Side-chain edits in a minibinder against a taiwachelin cyclase

The target is a bacterial cyclase involved in making the lipopeptide siderophore taiwachelin.

Target sequence: MSTIEESIDVRVPVQVAYQQWSRFEEFPRFMDGVEEVRQLDDRRLHWRAEVGGKQKEWDAEITQNVPDQCIAWRSVAGAENSGQVNFTALDAGATRVSVRMNYETEGVVEAVGDAAGVLKRKVEGDLKRFKDFIEARA

Starting binder sequence: DDSFESAEELEREMDRQMERMMRRFEREFERARRRGDRRRRAINAIRMLPAVVMQQQIFIAFLNDLQ

Structure prediction before any mutation:
């Protein structure tokens, strides 16, 4: 079990921040490598992604969706992973977006060495780069 | 049936993909900043966050094929 946590402050109303995160089917428009996100029902999403010319599909479940407050999810296929994003209004035009993610890499470590450490360092590094970029130009 | 030969190969391809996406975001953010388009700048920032976060799910989905 690995846990990743980070928060970033952005200059938008909380409703705008939540709205952008809740529009799951629009994610392919701005996420390289995500070919499709299709909402199967109120709580189920189907993902199709491509990395290095290789394609993979999986389903995710939305486990919480409270407007303007939080969205939580977990994977229902493959290794277990989950996450939550919380939205906190700092003022009428600013929001703190806080993420927490967990994943299980047991069998994977046996097959691919330090996969848990690789994933953690990769995601944390990308979040830190993004956070530093945004906050330096606030 | 699409699988990588190693976790290291998968990591390299995801790093390349993320780097391209980060560079595009940085260019668009700076363009909006120079034009004083505060709303566009903020929307771009909000959209990039789920892109980074969802890397976890993408990585794990492909790792399952290596088991």
């Amino acid at each position: 079990m690995s846990t990743i946590e980070e928060s970033i402050d952005v200059r938008v109303p909380v409703q705008v921040a939540y709205q952008q995160w809740s529009r799951f089917e629009e994610f392919p428009r701005f996420m390289d490598g995500v070919e499709e996100v299709r909402q199967l029902d109120d709580r189920r999403l189907h993902w199709r992604a491509e990395v290095g010319g290789k394609q993979k599909e999986w389903d995710a479940e939305i486990t919480q969706n409270v407007p303007d407050q939080c969205i939580a999810w977990r994977s229902v296929a493959g290794a277990e992973n989950s996450g939550q994003v919380n939205f906190t209004a700092l003022d009428a035009g600013a929001t703190r977006v806080s993420v927490r993610m967990n994943y299980e890499t047991e069998g994977v470590v046996e097959a691919v060495g330090d996969a848990a450490g690789v994933l953690k360092r990769k995601v944390e590094g990308d979040l830190k780069r993004f956070k530093d970029f945004i906050e330096a130009r606030a | 049936d699409d699988s990588f030969e190693s976790a290291e190969e998968l990591e390299r391809e995801m790093d390349r993909q993320m780097e391209r996406m980060m560079r595009r975001f940085e260019r668009e953010f700076e363009r909006a900043r120079r034009r004083g388009d505060r709303r566009r700048r903020a929307i771009n920032a909000i959209r990039m966050l789920p892109a980074v976060v969802m890397q976890q799910q993408i990585f794990i989905a492909f790792l399952n094929d290596l088991q």

Every structure and outcome described here comes from computation, and none has been measured.

The starting design serves as the parent, the best design so far, against which a variant is compared. The first edit is L49D. In the binder's second helix, L49 packs against the target's I8, W21, V97 and F130. Predicted affinity falls sharply, and the variant has no reliable bound structure. The likely reason is that aspartate brings a charge into a nonpolar pocket, where little can compensate for the water it must shed.

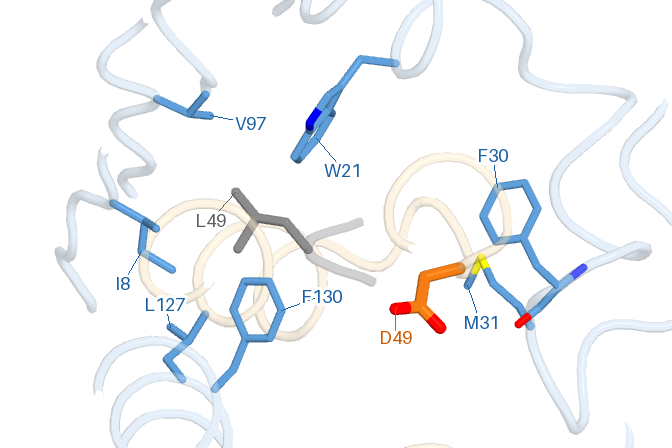
L49D laid onto the parent's pose near target I8, W21, V97 and F130, with the old side chain gray, the new one orange and target residues blue. Only one of the repeated predictions is pictured each time, with dashes for its possible hydrogen bonds; only those that persist from model to model count as bonds in the text.

A42L/R47L/F62S alters the second helix. A42 grazes target R11 and V12, R47 hydrogen-bonds to Q20 and lies against F30, and F62 covers V51, K54, Q55 and K56. The calculation disfavors this variant. L42 now rests on V12, but L47 keeps only the F30 contact, and S62 hardly reaches V51 and K56. Losing the hydrogen bond or the broad aromatic surface could each be costly, and the edits cannot be judged separately.

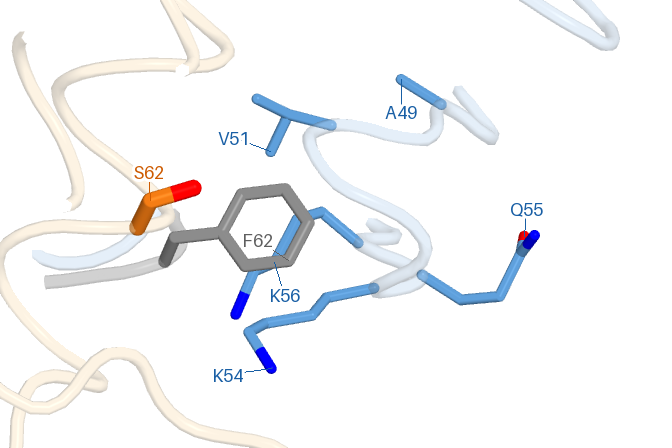
F62S beside target A49, V51, K54, Q55 and K56.

L49K puts a long, positively charged side chain in place of the leucine that sits among target I8, W21, V97 and F130. Predicted affinity drops steeply, and again no dependable complex is found. Since both signs of charge fare badly, the pocket probably needs nonpolar character at this position.

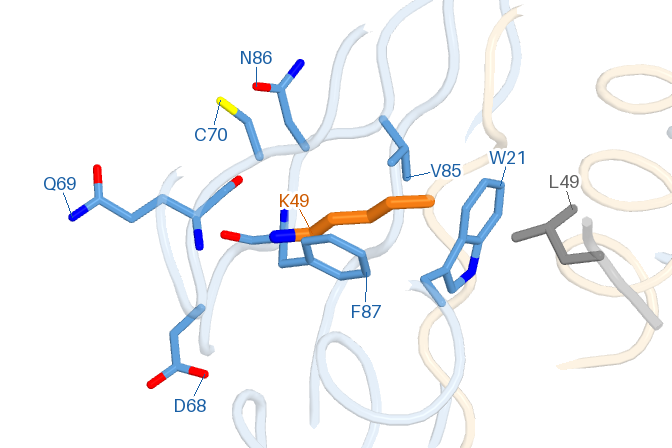
L49K laid onto the parent's pose, with target W21, D68, Q69, C70, V85, N86 and F87.

L66F enlarges a residue at the end of the second helix, where the leucine touches target V112. Predicted affinity is essentially unchanged, and the parent is kept. F66 meets the same valine and finds no further partner, which suggests that the extra bulk has nothing to fill.

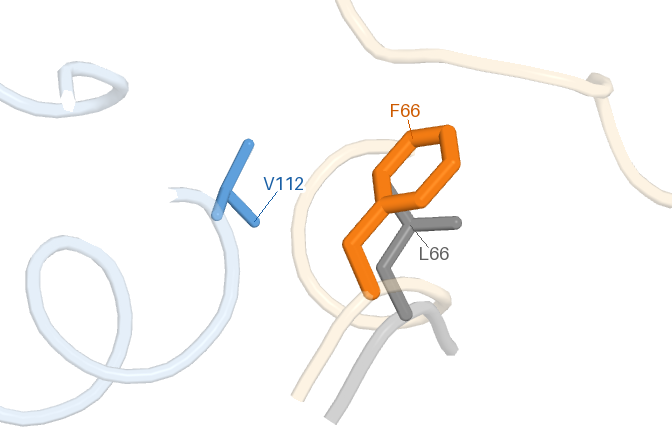
L66F next to target V112.

D65W replaces the neighboring aspartate, which lies against target K56 and forms a salt bridge with it. Predicted affinity falls. The tryptophan still packs on the lysine but cannot pair with its charge. Although the binder's first helix picks up polar contacts elsewhere, the result suggests that an acid suits this spot better than a large ring.

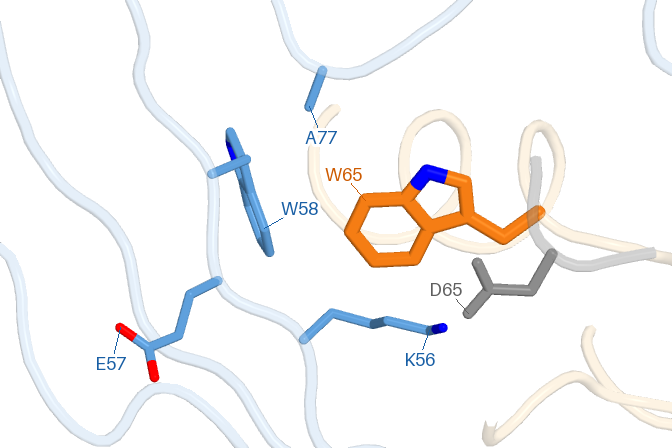
D65W with target K56, E57, W58 and A77.

E30K reverses a charge in the first helix, at a glutamate that only brushes target R137. The calculation shows no clear preference, so the parent stays. K30 has no persistent contact with the target. A flexible side chain at the rim can probably turn toward water and avoid the arginine at little cost.

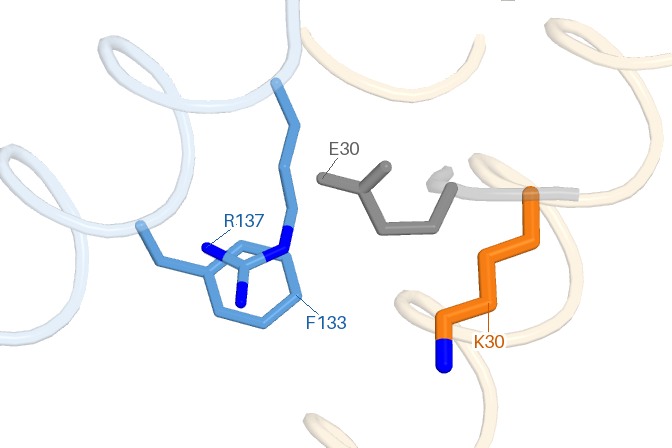
E30K near target F133 and R137.

The next variant is F4M/R20E/L49Q. F4, in the binder's opening loop, rests on target V51 and K54; R20, in the first helix, just reaches D32; and L49 occupies the pocket by W21 and F130. The combination is strongly disfavored by the calculation, which cannot settle on a binding mode. A polar glutamine in the pocket is the leading suspect, given the aspartate and lysine results. However, E20 could also repel D32, and the loss of the F4 ring may contribute.

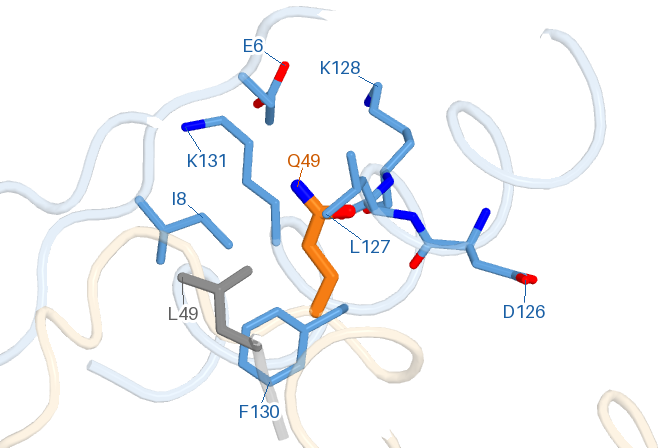
L49Q laid onto the parent's pose, with target E6, I8, D126, L127, K128, F130 and K131.

I46V trims one carbon from a second-helix residue that contacts target V10, V12, A17 and Q20. Predicted affinity holds about level, and the edit is not carried forward. V46 loses V12 but keeps the other partners. Both side chains are branched and nonpolar, and the smaller one apparently covers enough of the patch.

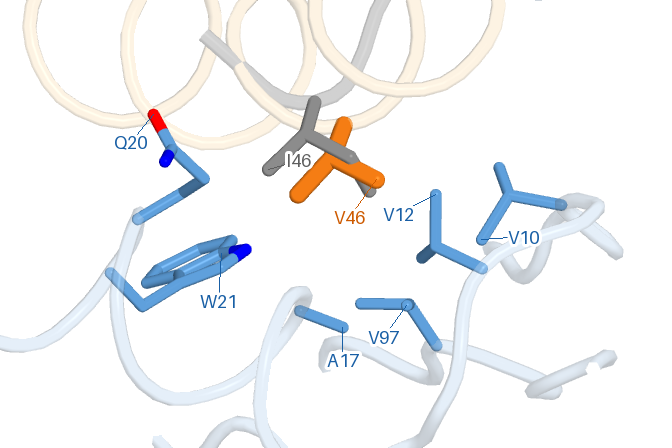
I46V among target V10, V12, A17, Q20, W21 and V97.

E30Q removes the charge from the glutamate that skims target R137. The computed result is much the same as for the parent, which is retained. Like lysine, glutamine makes no lasting contact here. With acidic, basic and neutral residues performing alike, position 30 seems to contribute little.

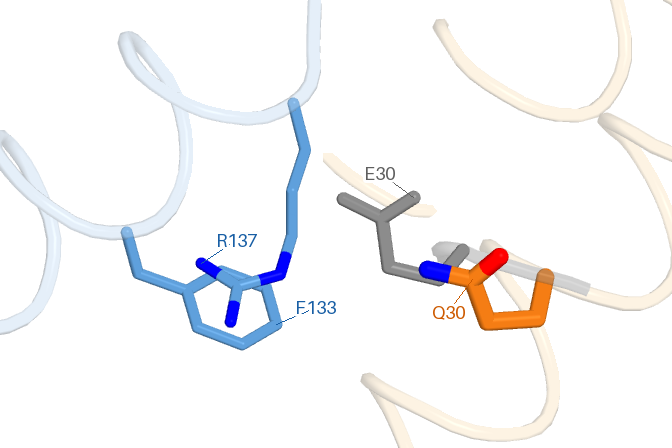
E30Q near target F133 and R137.

M18K changes a first-helix methionine that lies against target D126. Predicted affinity scarcely moves, so methionine remains. K18 keeps the packing and adds a salt bridge to D126, while binder M14 loses touch with target K122. The new ion pair may only repay the cost of drawing both charges partly out of water.

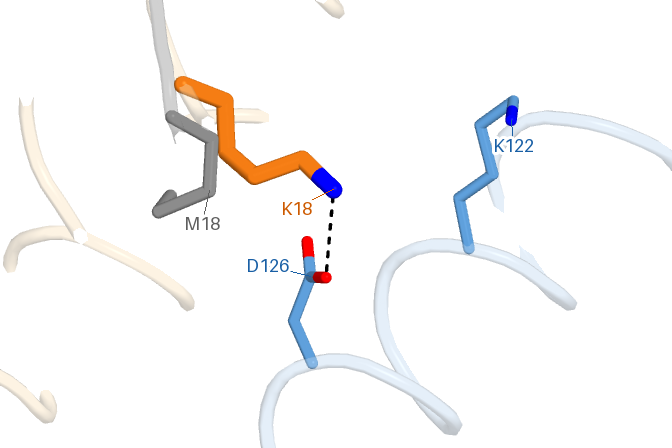
M18K with target K122 and D126.

E19D/R23M/V52S spans both helices. E19 forms a salt bridge with target R129, R23 has no regular partner on the target, and V52 packs against D126 and L127. Predicted affinity falls a long way, with no trustworthy bound structure to inspect. Serine may be too small and polar to replace valine against L127, and the shorter aspartate may struggle to reach R129. Neither explanation is tested alone.

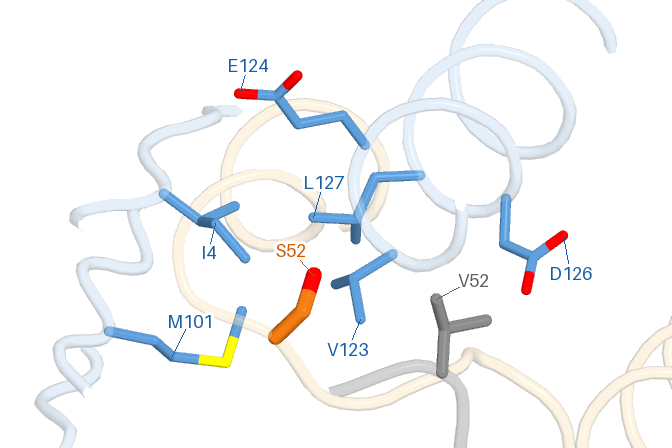
V52S laid onto the parent's pose, with target I4, M101, V123, E124, D126 and L127.

D15Q/M22F/F29W falls entirely within the first helix. D15 forms a salt bridge with target K122, M22 packs against R129 and F130, and F29 touches F133, I134 and R137. Predicted affinity rises, and this variant becomes the parent. Q15 holds K122 through a hydrogen bond, F22 extends its packing to D126, and W29 stays on F133 but leaves I134. The rigid ring at 22 may cover the target helix more fully, and removing the charge at 15 may ease repulsion from D126. The gain can be credited only to the edits as a set.

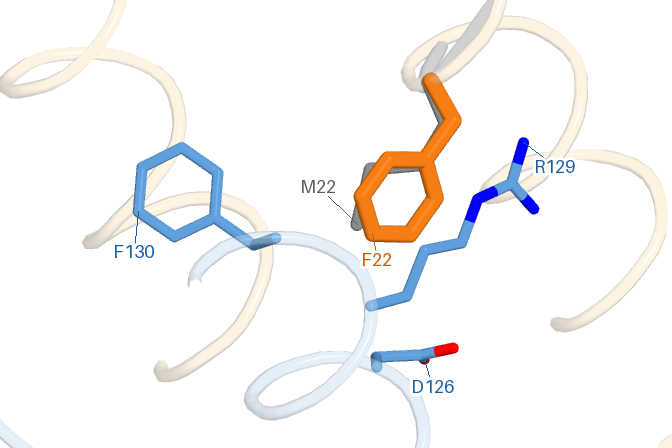
M22F against target D126, R129 and F130.

L49F is made on this new parent, where the leucine contacts target I8, W21, V97, V99 and F130. The calculation favors the edit, and it is carried forward. F49 keeps all of these neighbors and also reaches E6 and L127. The pocket evidently has room to spare, and a larger nonpolar side chain probably fills it better. The same reading fits the poor results with aspartate, lysine and glutamine.

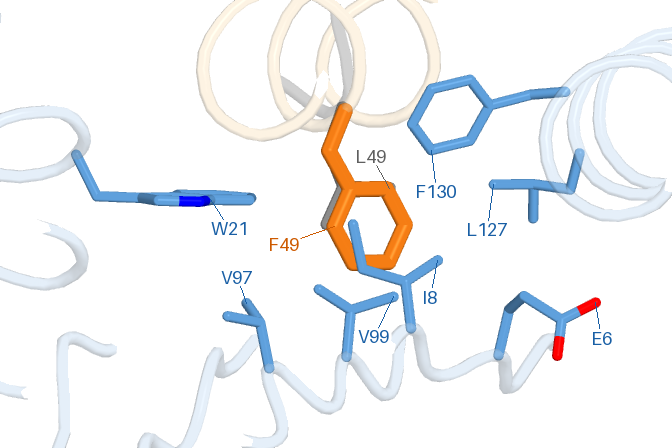
L49F among target E6, I8, W21, V97, V99, L127 and F130.

V52W enlarges the valine about one helical turn further on, which sits against target D126 and L127. Predicted affinity falls markedly. W52 packs on V123 and L127 and hydrogen-bonds to the V123 backbone, but it leaves D126. Elsewhere, the parent's hydrogen bonds from binder Q15 to target D126 and from binder Q17 to the target E50 backbone disappear. The indole probably crowds a tight site and shifts the binder, outweighing its own new contacts.

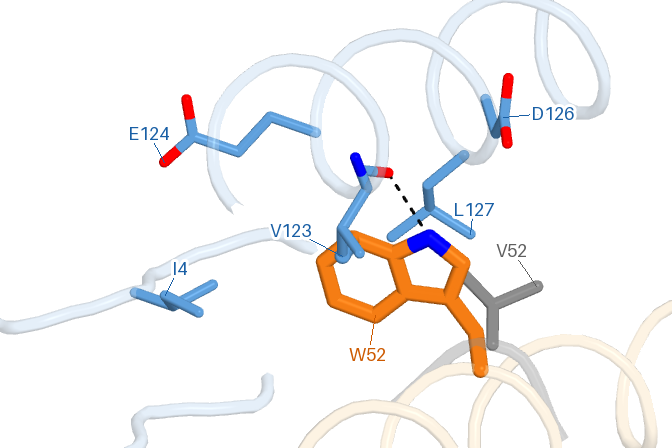
V52W with target I4, V123, E124, D126 and L127.

I46V/A61V/F62M changes nonpolar residues along the second helix. In the parent, I46 touches target V10, A17 and Q20, A61 rests on W58, and F62 spreads over A49, E50, V51, K54, Q55 and K56. This variant is heavily disfavored by the calculation. V46 keeps its partners and V61 adds K56, but M62 retains only V51 and K56. Since I46V was neutral on the earlier parent, suspicion falls on the other edits. The lost ring at 62 would fit the decline seen in the variant containing F62S, though valine at 61 may also crowd W58 or weaken the helix.

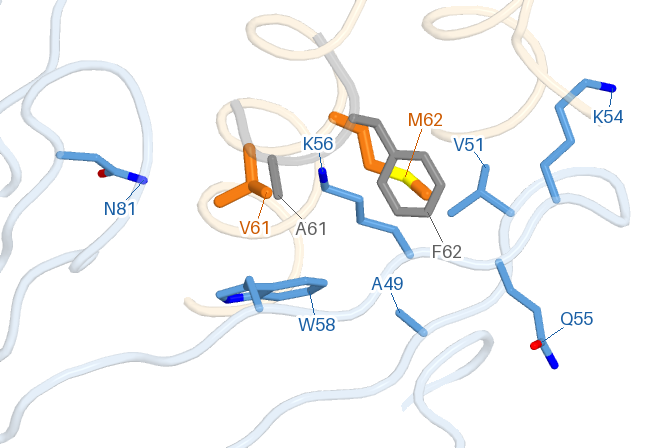
F62M and A61V with target A49, V51, K54, Q55, K56, W58 and N81.

Q67E adds a charge to the binder's terminal residue, which touches target A111. Predicted affinity stays about where it was, and the parent is kept. E67 has no steady hold on the target, so the original contact at this presumably mobile chain end seems to matter little.

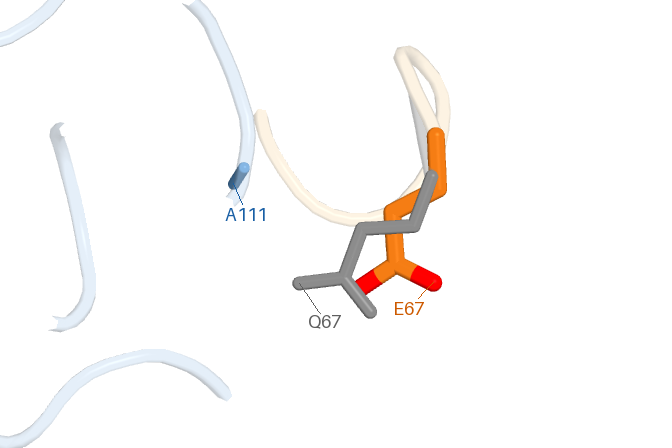
Q67E near target A111.

The best design overall carries D15Q/M22F/F29W/L49F. Its modelled interface is confident, and the calculation favors it over the starting design by a wide margin.

Final binder sequence: DDSFESAEELEREMQRQMERMFRRFEREWERARRRGDRRRRAINAIRMFPAVVMQQQIFIAFLNDLQ

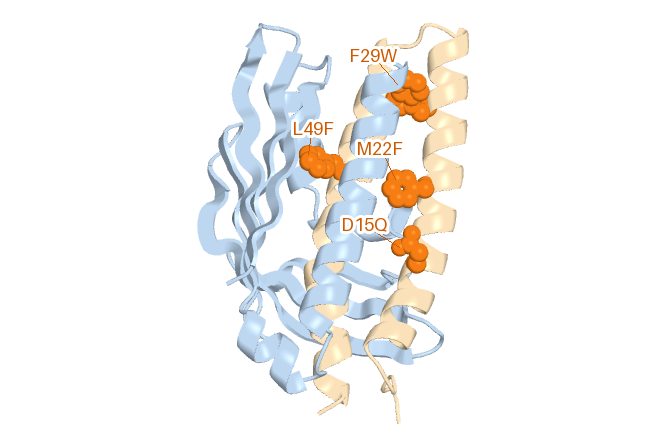
The final complex, with the target pale blue, the binder pale orange and the side chains that differ from the start as orange spheres.

The predictions favor a binder whose second helix presents well-fitted nonpolar side chains to the target. Position 49 gives the clearest evidence: in the pocket lined by target I8, W21, V97, V99, L127 and F130, phenylalanine is preferred to leucine, and charged or polar residues are best avoided. Position 52, against target D126 and L127, appears to need a compact nonpolar residue such as valine, with tryptophan strongly disfavored. Position 62 seems to want an aromatic ring over target V51 and K54 to K56, although that evidence comes only from combined edits.

On the first helix, the calculation favors Q15, F22 and W29 together, facing the target helix that runs from K122 to F133. Among polar contacts, it supports keeping an acid at binder position 65 to pair with target K56. The bonds from binder E19 to target R129 and from binder R47 to target Q20 may also be worth keeping, though neither was tested alone. The single edits tried at binder positions 18, 30, 46, 66 and 67 make little predicted difference. An added salt bridge or hydrogen bond does not by itself raise predicted affinity, and extra bulk is favored where the target appears to have a pocket to receive it.